Biochemist: Which surface of the target, a DUF374 domain-containing protein from Cyanobacteriota, does this 68-residue minibinder cover?

The target is: MVKKRTLLNNRLLASLAGAALNCYGELFVRTSRIRIQAHPDTYRLVQEQGTAVIYALWHRHAFFIPLLRRFDRRRVAVLLSSHRDAQIVAVAVRLRGLEVVEGSSTRGGLQAYHSLRRALQQCQPVCITPDGPKGPAELVKSGVIHLAQQSGCSIVPVSVSCSRSYRLRSWDRSVLPLPLSRVVVQLGEPLWLHNSLVDSQELLAERLRHGADLAGECP

The starting binder is: HSPFKPDPTGLMTEYIYVNITAAEVRAMIRFFKEFRRIIRPMGSDQAKRAVDALSIMIEALKEVLRAM

Structure prediction before any mutation:
Amino acid sequence: MVKKRTLLNNRLLASLAGAALNCYGELFVRTSRIRIQAHPDTYRLVQEQGTAVIYALWHRHAFFIPLLRRFDRRRVAVLLSSHRDAQIVAVAVRLRGLEVVEGSSTRGGLQAYHSLRRALQQCQPVCITPDGPKGPAELVKSGVIHLAQQSGCSIVPVSVSCSRSYRLRSWDRSVLPLPLSRVVVQLGEPLWLHNSLVDSQELLAERLRHGADLAGECP
Amino acid sequence: HSPFKPDPTGLMTEYIYVNITAAEVRAMIRFFKEFRRIIRPMGSDQAKRAVDALSIMIEALKEVLRAM
């Protein structure tokens, strides 16, 4: 009885808070000036050829993931932690027409990895935060590199610049966008990773950092 | 059919700008206050964190009203 009531309260919390987050996201979009920019090779791969890609963005920008729907109308499969705070984000992501794969690149992440690889094989794009919720921030973990190499799909680095934001004390210290912002989301050049693990990790991190600088320069 | 168009830098770009009314912002503030009222009694650490985030969102929306 007590365990069932606690589980029901957790589901209710995730649903209500996730719905609120989704509604907030709509108001953020309607009060802000948003520019979504794609490298021409990424545009060709996705919009013209319908090729499956691996979208990558830093974990701190997870609240901006639904904006991918403005570029890629397919059901992007988003890897999210099974942690309770991530379940609030999962509800909001699902409400925007994206799919959620639960797991992590750490212990117990093998099932999530196989789900993402299967999605790519079926020409479904995926979205991963390569530094993960536990960090260290901006340090690319190996799982995304292995997924790209084994699937043969490119990684598209996604950079976000938001002129007004708040760093939450919760939700893995994610960046909460504020209304009345100028936002740039840049989908960078597709990366085809054939090099060593370390070189591939450094390349992706460099592109995510560099793209963020360019997005900030073009508010 | 794609709303993305080449920009002067060669990137494929879509601009998004959608207006909102004060009445819509007020309605959303009422909605968020009601959500906060519903989840506050749950009392868990996660509920407290969600209440804090809702409070930040409500204050941000009040700032939108003051700017209108």
């Amino acid at each position: 009885m007590v365990k069932k009531r606690t589980l029901l309260n957790n589901r209710l919390l995730a649903s209500l808070a996730g719905a609120a987050l989704n509604c907030y996201g709509e108001l953020f979009v309607r009060t802000s000036r948003i520019r979504i920019q794609a490298h021409p090779d990424t545009y060709r791969l996705v919009q013209e050829q319908g090729t499956a890609v691996i979208y990558a963005l830093w974990h701190r920008h997870a609240f901006f993931i639904p904006l991918l729907r403005r570029f890629d109308r397919r059901r992007v499969a988003v890897l999210l932690s099974s942690h309770r705070d991530a379940q609030i984000v999962a509800v909001a992501v699902r409400l925007r027409g994206l799919e959620v794969v639960e797991g992590s690149s750490t212990r117990g992440g093998l099932q999530a990895y196989h789900s993402l690889r299967r999605a790519l094989q079926q020409c479904q794009p995926v979205c991963i935060t390569p530094d993960g919720p536990k960090g260290p921030a901006e340090l690319v973990k190996s799982g995304v590199i292995h997924l790209a190499q084994q699937s043969g799909c490119s990684i598209v680095p996604v950079s976000v610049s938001c002129s007004r934001s708040y760093r939450l004390r919760s939700w893995d210290r994610s960046v909460l966008p504020l209304p009345l912002s100028r936002v740039v989301v840049q989908l960078g050049e597709p990366l085809w990773l054939h090099n060593s693990l370390v070189d591939s990790q450094e390349l992706l991190a460099e592109r995510l950092r560099h793209g963020a600088d360019l997005a900030g320069e073009c508010p | 059919h794609s709303p993305f168009k080449p920009d002067p830098t060669g990137l494929m770009t879509e601009y998004i700008y959608v207006n909102i009314t004060a009445a819509e912002v007020r309605a959303m503030i009422r909605f968020f206050k009601e959500f906060r009222r519903i989840i506050r009694p749950m009392g868990s650490d996660q509920a407290k964190r969600a209440v804090d985030a809702l409070s930040i969102m409500i204050e941000a929306l009040k700032e939108v009203l003051r700017a209108m």

Structural biologist: The binder's two helices cover a largely hydrophobic face, formed by the target helix running from about Leu12 to Thr31 and by residues around Trp171. A binder strand also pairs with the target strand from Ile34 to Ala38. All structures and binding outcomes here are computed, not measured.

Biochemist: Comparing each candidate with the running best, what is the verdict on the binder substitution p.Ala53Leu?

Structural biologist: Strongly beneficial, by prediction. In the binder's second helix, Ala53 touches only the target's Trp171. Leucine keeps that contact and reaches target Leu21 and Leu176 as well. It probably fills a hydrophobic hollow, outweighing the loss of hydrogen bonds from binder Ser2 and Asp7. This becomes the running best.

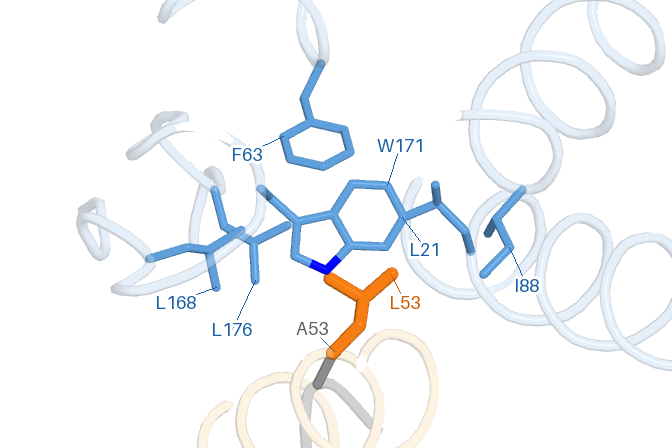
The p.Ala53Leu site, with the old side chain gray, the new one orange, and target residues including Leu21, Trp171 and Leu176 blue. These views use one predicted model apiece and draw its polar contacts as dashes; only those that persist from model to model count as bonds in the text.

Biochemist: Does p.Val18Pro leave binding unchanged?

Structural biologist: No, predicted binding goes up. In the loop after the binder's pairing strand, Val18 rests against target Arg30 and shares a backbone hydrogen bond with it. Proline instead lies against target Thr31, Ser32 and Arg33. Its ring restricts the backbone, which may hold the loop in a shape that suits this surface. It is carried forward with Leu53.

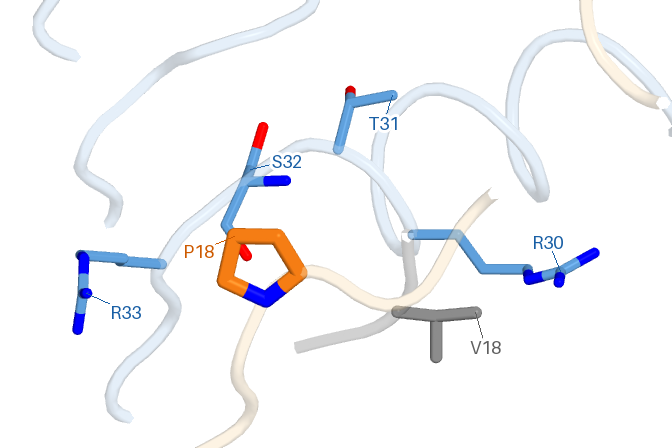
The p.Val18Pro site beside target Arg30, Thr31, Ser32 and Arg33.

Biochemist: Should p.Ala67Tyr be considered a gain-of-binding variant?

Structural biologist: No, the prediction is neutral. Near the end of the binder's second helix, Ala67 only grazes target Leu180, whereas tyrosine settles against it. Contact at this edge of the interface seems to add little, and the running best keeps alanine.

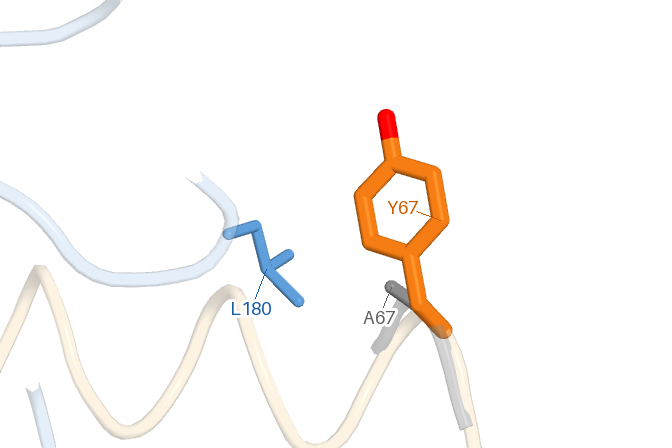
The p.Ala67Tyr site with target Leu180.

Biochemist: Does p.Ala50Tyr hurt or help binding?

Structural biologist: Neither, as modelled. Ala50, also in the second helix, sits just within reach of target Leu13, Ala17 and Trp171. Tyrosine engages them properly, along with Ala14 and Ile88. However, binder Ile38 and Ile39 lose hold of target Leu16, so gains and losses may cancel. The substitution is not kept.

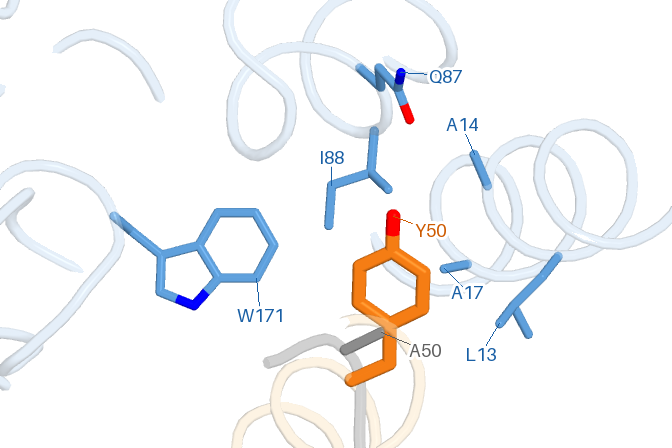
The p.Ala50Tyr site among target Leu13, Ala14, Ala17, Ile88 and Trp171.

Biochemist: And the verdict on p.Ala50Ser?

Structural biologist: Neutral in the predictions. Like alanine, serine only brushes the target, now including Ile88, and nothing changes elsewhere. A small polar group appears to be tolerated in this loosely filled spot. Alanine stays.

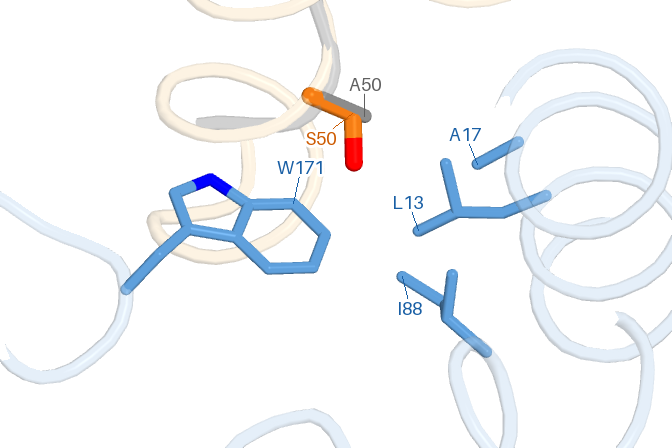
The p.Ala50Ser site with target Leu13, Ala17, Ile88 and Trp171.

Biochemist: Is binding unchanged by p.Met57Val?

Structural biologist: No, computed binding drops sharply. From the binder's second helix, Met57 extends to target Leu21 and Tyr24. Valine reaches only Tyr24, and the binder's first helix also loses contacts with target Leu12 and Leu16. A short, beta-branched residue probably leaves a gap, and it suits a helix less well. Methionine is retained.

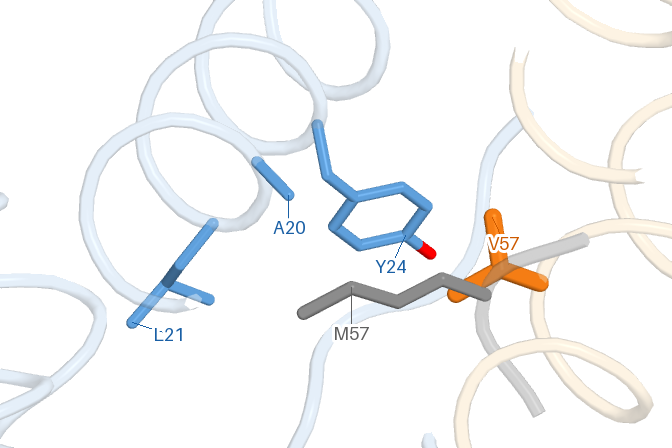
The p.Met57Val site facing target Ala20, Leu21 and Tyr24.

Biochemist: Does p.Met12Ile count as a gain-of-binding variant?

Structural biologist: No, it is predicted to lose a great deal of binding. On the binder's pairing strand, Met12 makes a backbone hydrogen bond with target Ala38 and leans on Tyr43. Isoleucine still meets Tyr43 and adds target Ile36 and Phe71, but its backbone now bonds to Ile36, while binder Gly10 takes over Ala38. That suggests the strand slips into a poorer register. Hydrogen bonds from binder Ser2 and Asp7 go too. Met12 stays.

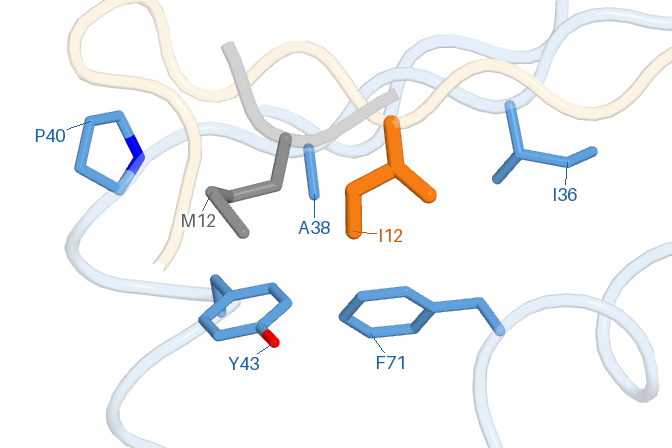
The p.Met12Ile site with target Ile36, Ala38, Tyr43 and Phe71.

Biochemist: Tell me whether p.Glu24Tyr hurts or helps.

Structural biologist: It hurts predicted binding. Glu24, in the binder's first helix, forms a salt bridge with target Arg30, while the uncharged tyrosine finds no lasting partner. The binder also shifts on the target, and its Phe4 leaves target Ile36 and Tyr43. The charge pair plausibly helps set the binder's position, and the running best keeps it.

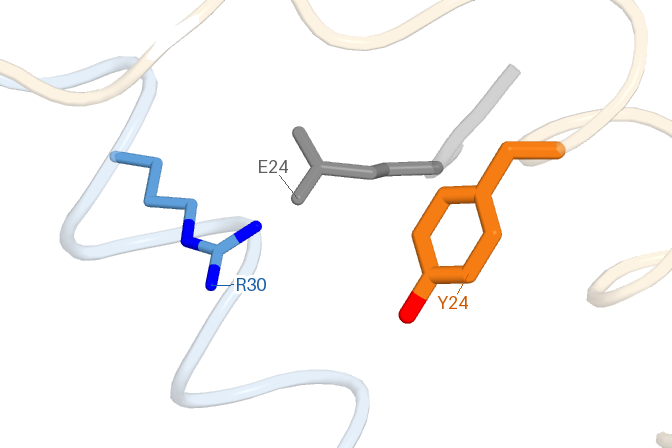
The p.Glu24Tyr site beside target Arg30.

Biochemist: What is the verdict on p.Leu61Gly?

Structural biologist: Beneficial, according to the prediction. Leu61 in the second helix presses against target Leu27, which glycine hardly reaches. Meanwhile binder Val25 moves onto Leu27 as binder Ile20 leaves it, and binder Met28 and Ile39 gain target Glu26 and Ala17, respectively. Glycine usually destabilizes a helix, but removing bulk here may let the first helix settle more snugly. Gly61 joins Pro18 and Leu53 in the running best.

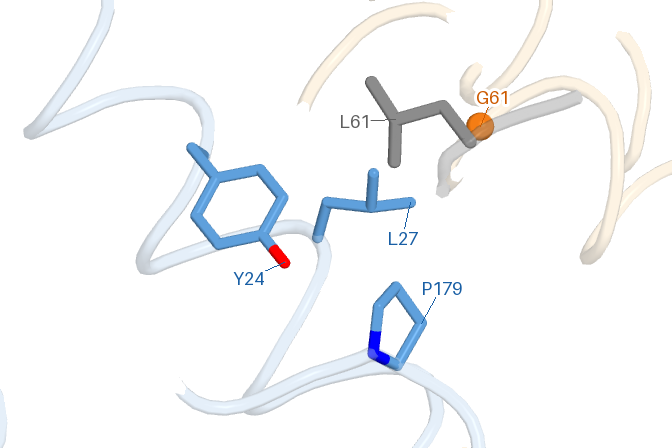
The p.Leu61Gly site with target Tyr24, Leu27 and Pro179.

Biochemist: Does p.Tyr17Glu leave binding as it is?

Structural biologist: Yes, expected binding is about the same. In the binder's loop, Tyr17 skims target Ser32, Arg33 and Pro219. Glutamate makes a salt bridge with Arg33, but binder Asp7 loses its hydrogen bond to target Gln37. That trade, or competition from water, may explain the lack of gain. Tyrosine remains.

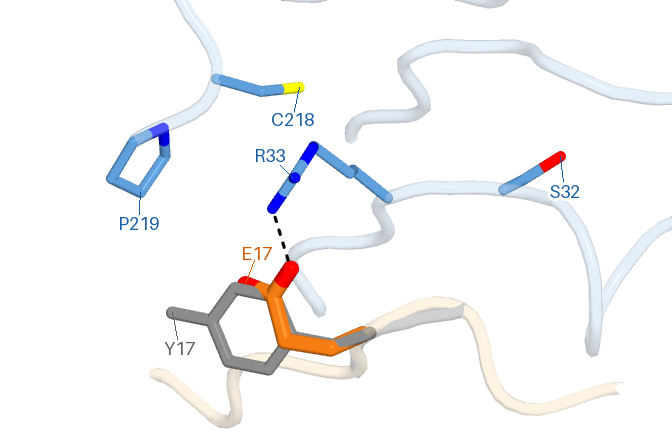
The p.Tyr17Glu site near target Ser32, Arg33 and Pro219.

Biochemist: Would you call p.Val25Leu a gain-of-binding variant?

Structural biologist: No, its modelled effect is neutral. Either side chain reaches target Leu27 from the binder's first helix. Binder Ile20 picks up target Thr31, and binder Phe32 picks up Leu27, without evident benefit. Valine seems sufficient and is kept.

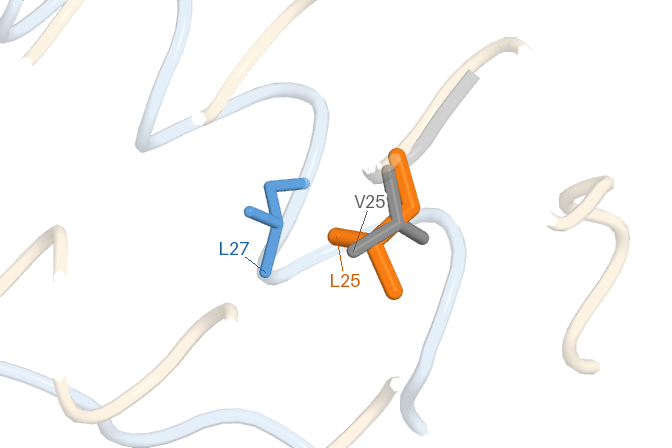
The p.Val25Leu site against target Leu27.

Biochemist: Does p.Glu63Arg help or hurt?

Structural biologist: Neither, in the predictions. Glu63 in the second helix has a salt bridge with target Arg164. Arginine still touches that residue but puts like charges close together, which would ordinarily cost something. The contacts don't clearly explain the tolerance. Glutamate stays.

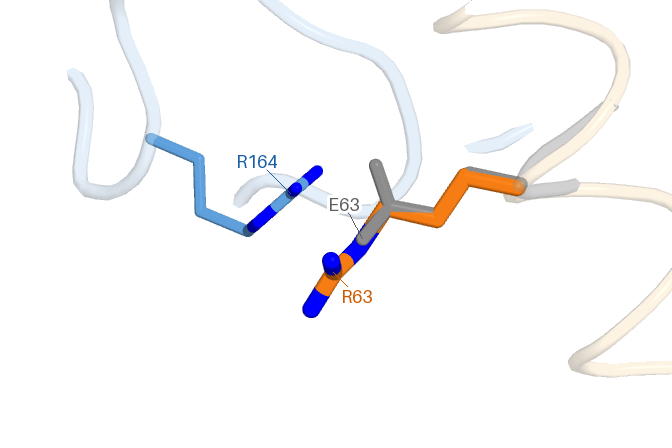
The p.Glu63Arg site with target Arg164.

Biochemist: Your verdict on p.Ala50Leu?

Structural biologist: Neutral for computed binding. Leucine firms up alanine's faint contact with target Ala17, and binder Phe35 gains target Leu13 and Ala17. As with tyrosine here, though, binder Ile38 and Ile39 come away from target Leu16. Bulk at position 50 seems merely to redistribute the packing, and leucine is not carried forward.

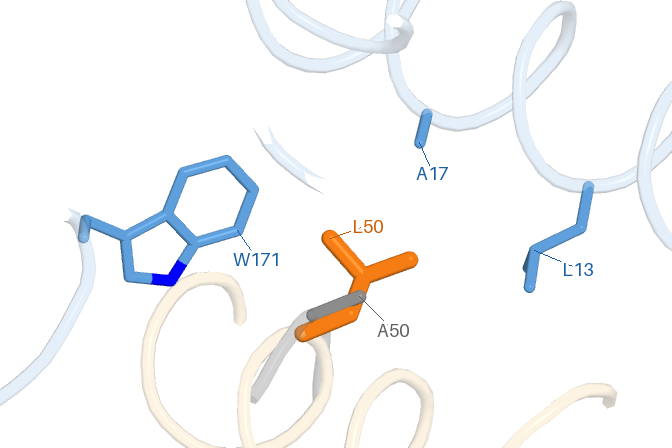
The p.Ala50Leu site among target Leu13, Ala17 and Trp171.

Biochemist: Does binding stay the same with p.Val25Ile?

Structural biologist: Yes, it is predicted to be essentially unchanged. Isoleucine meets target Leu27 just as valine does, and no other contact moves. All three aliphatic side chains apparently serve this position equally well. Valine remains.

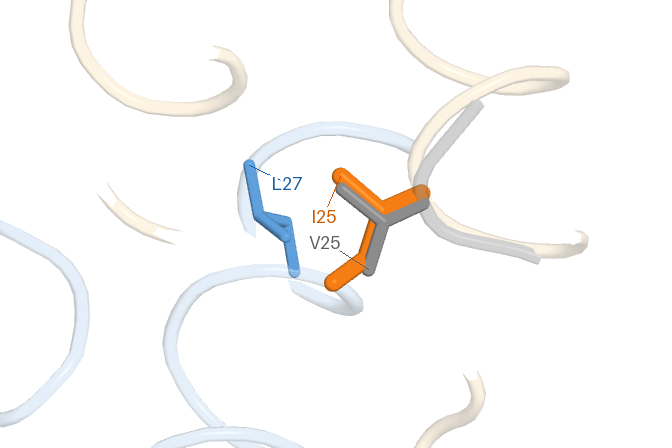
The p.Val25Ile site next to target Leu27.

Biochemist: Should p.Ser2Ala be considered a gain-of-binding variant?

Structural biologist: No, predicted binding holds level. Ser2, in the binder's N-terminal loop, hydrogen-bonds to target Tyr43. Alanine lacks the hydroxyl and makes no persistent contact. That bond comes and goes among other candidates, so it probably contributes little. The running best keeps serine.

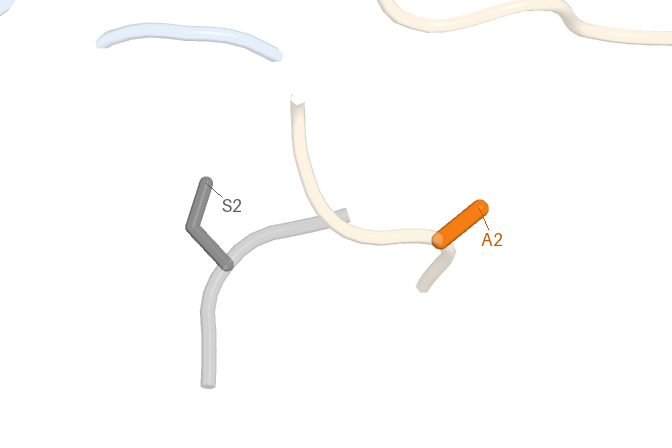
The p.Ser2Ala site, with the old binder laid onto the new pose and no target residue near enough to draw.

Biochemist: Which candidate ranks highest overall?

Structural biologist: The one carrying p.Val18Pro/p.Ala53Leu/p.Leu61Gly. Its predicted binding is far better than the starting binder's, and its interface is modelled with confidence.

Its sequence is: HSPFKPDPTGLMTEYIYPNITAAEVRAMIRFFKEFRRIIRPMGSDQAKRAVDLLSIMIEAGKEVLRAM

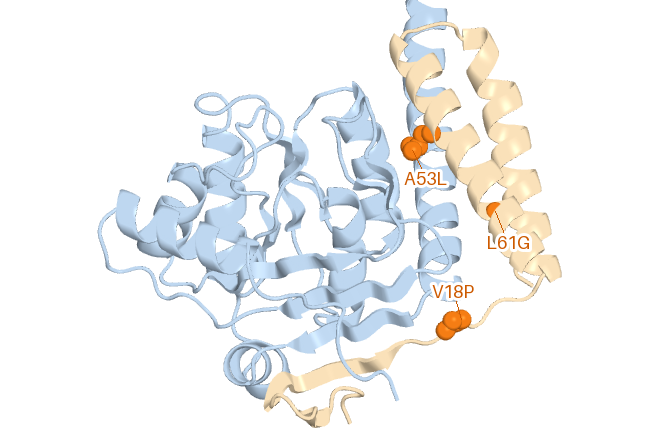
The whole complex, with the target pale blue, the binder pale orange and p.Val18Pro/p.Ala53Leu/p.Leu61Gly marked by orange spheres.

Biochemist: So what does this target want from a binder?

Structural biologist: The predictions favor hydrophobic side chains with enough reach in the second helix: binder Leu53 against target Leu168, Trp171 and Leu176, and binder Met57 against target Ala20, Leu21 and Tyr24. Alongside them, the binder's Met28, Phe32, Phe35 and Ile39 cover the target helix, although no candidate varies them. The predictions also favor methionine at binder position 12 in the paired strand, proline at 18 in the following loop, glutamate at 24 opposite target Arg30, and glycine over leucine at 61.

They argue against shortening Met57 to valine, putting beta-branched isoleucine at 12, or trading the Glu24 salt bridge for tyrosine. Binder positions 2, 17, 25, 50, 63 and 67 tolerate the substitutions tried without improving, so an added contact alone is no reason to expect tighter binding.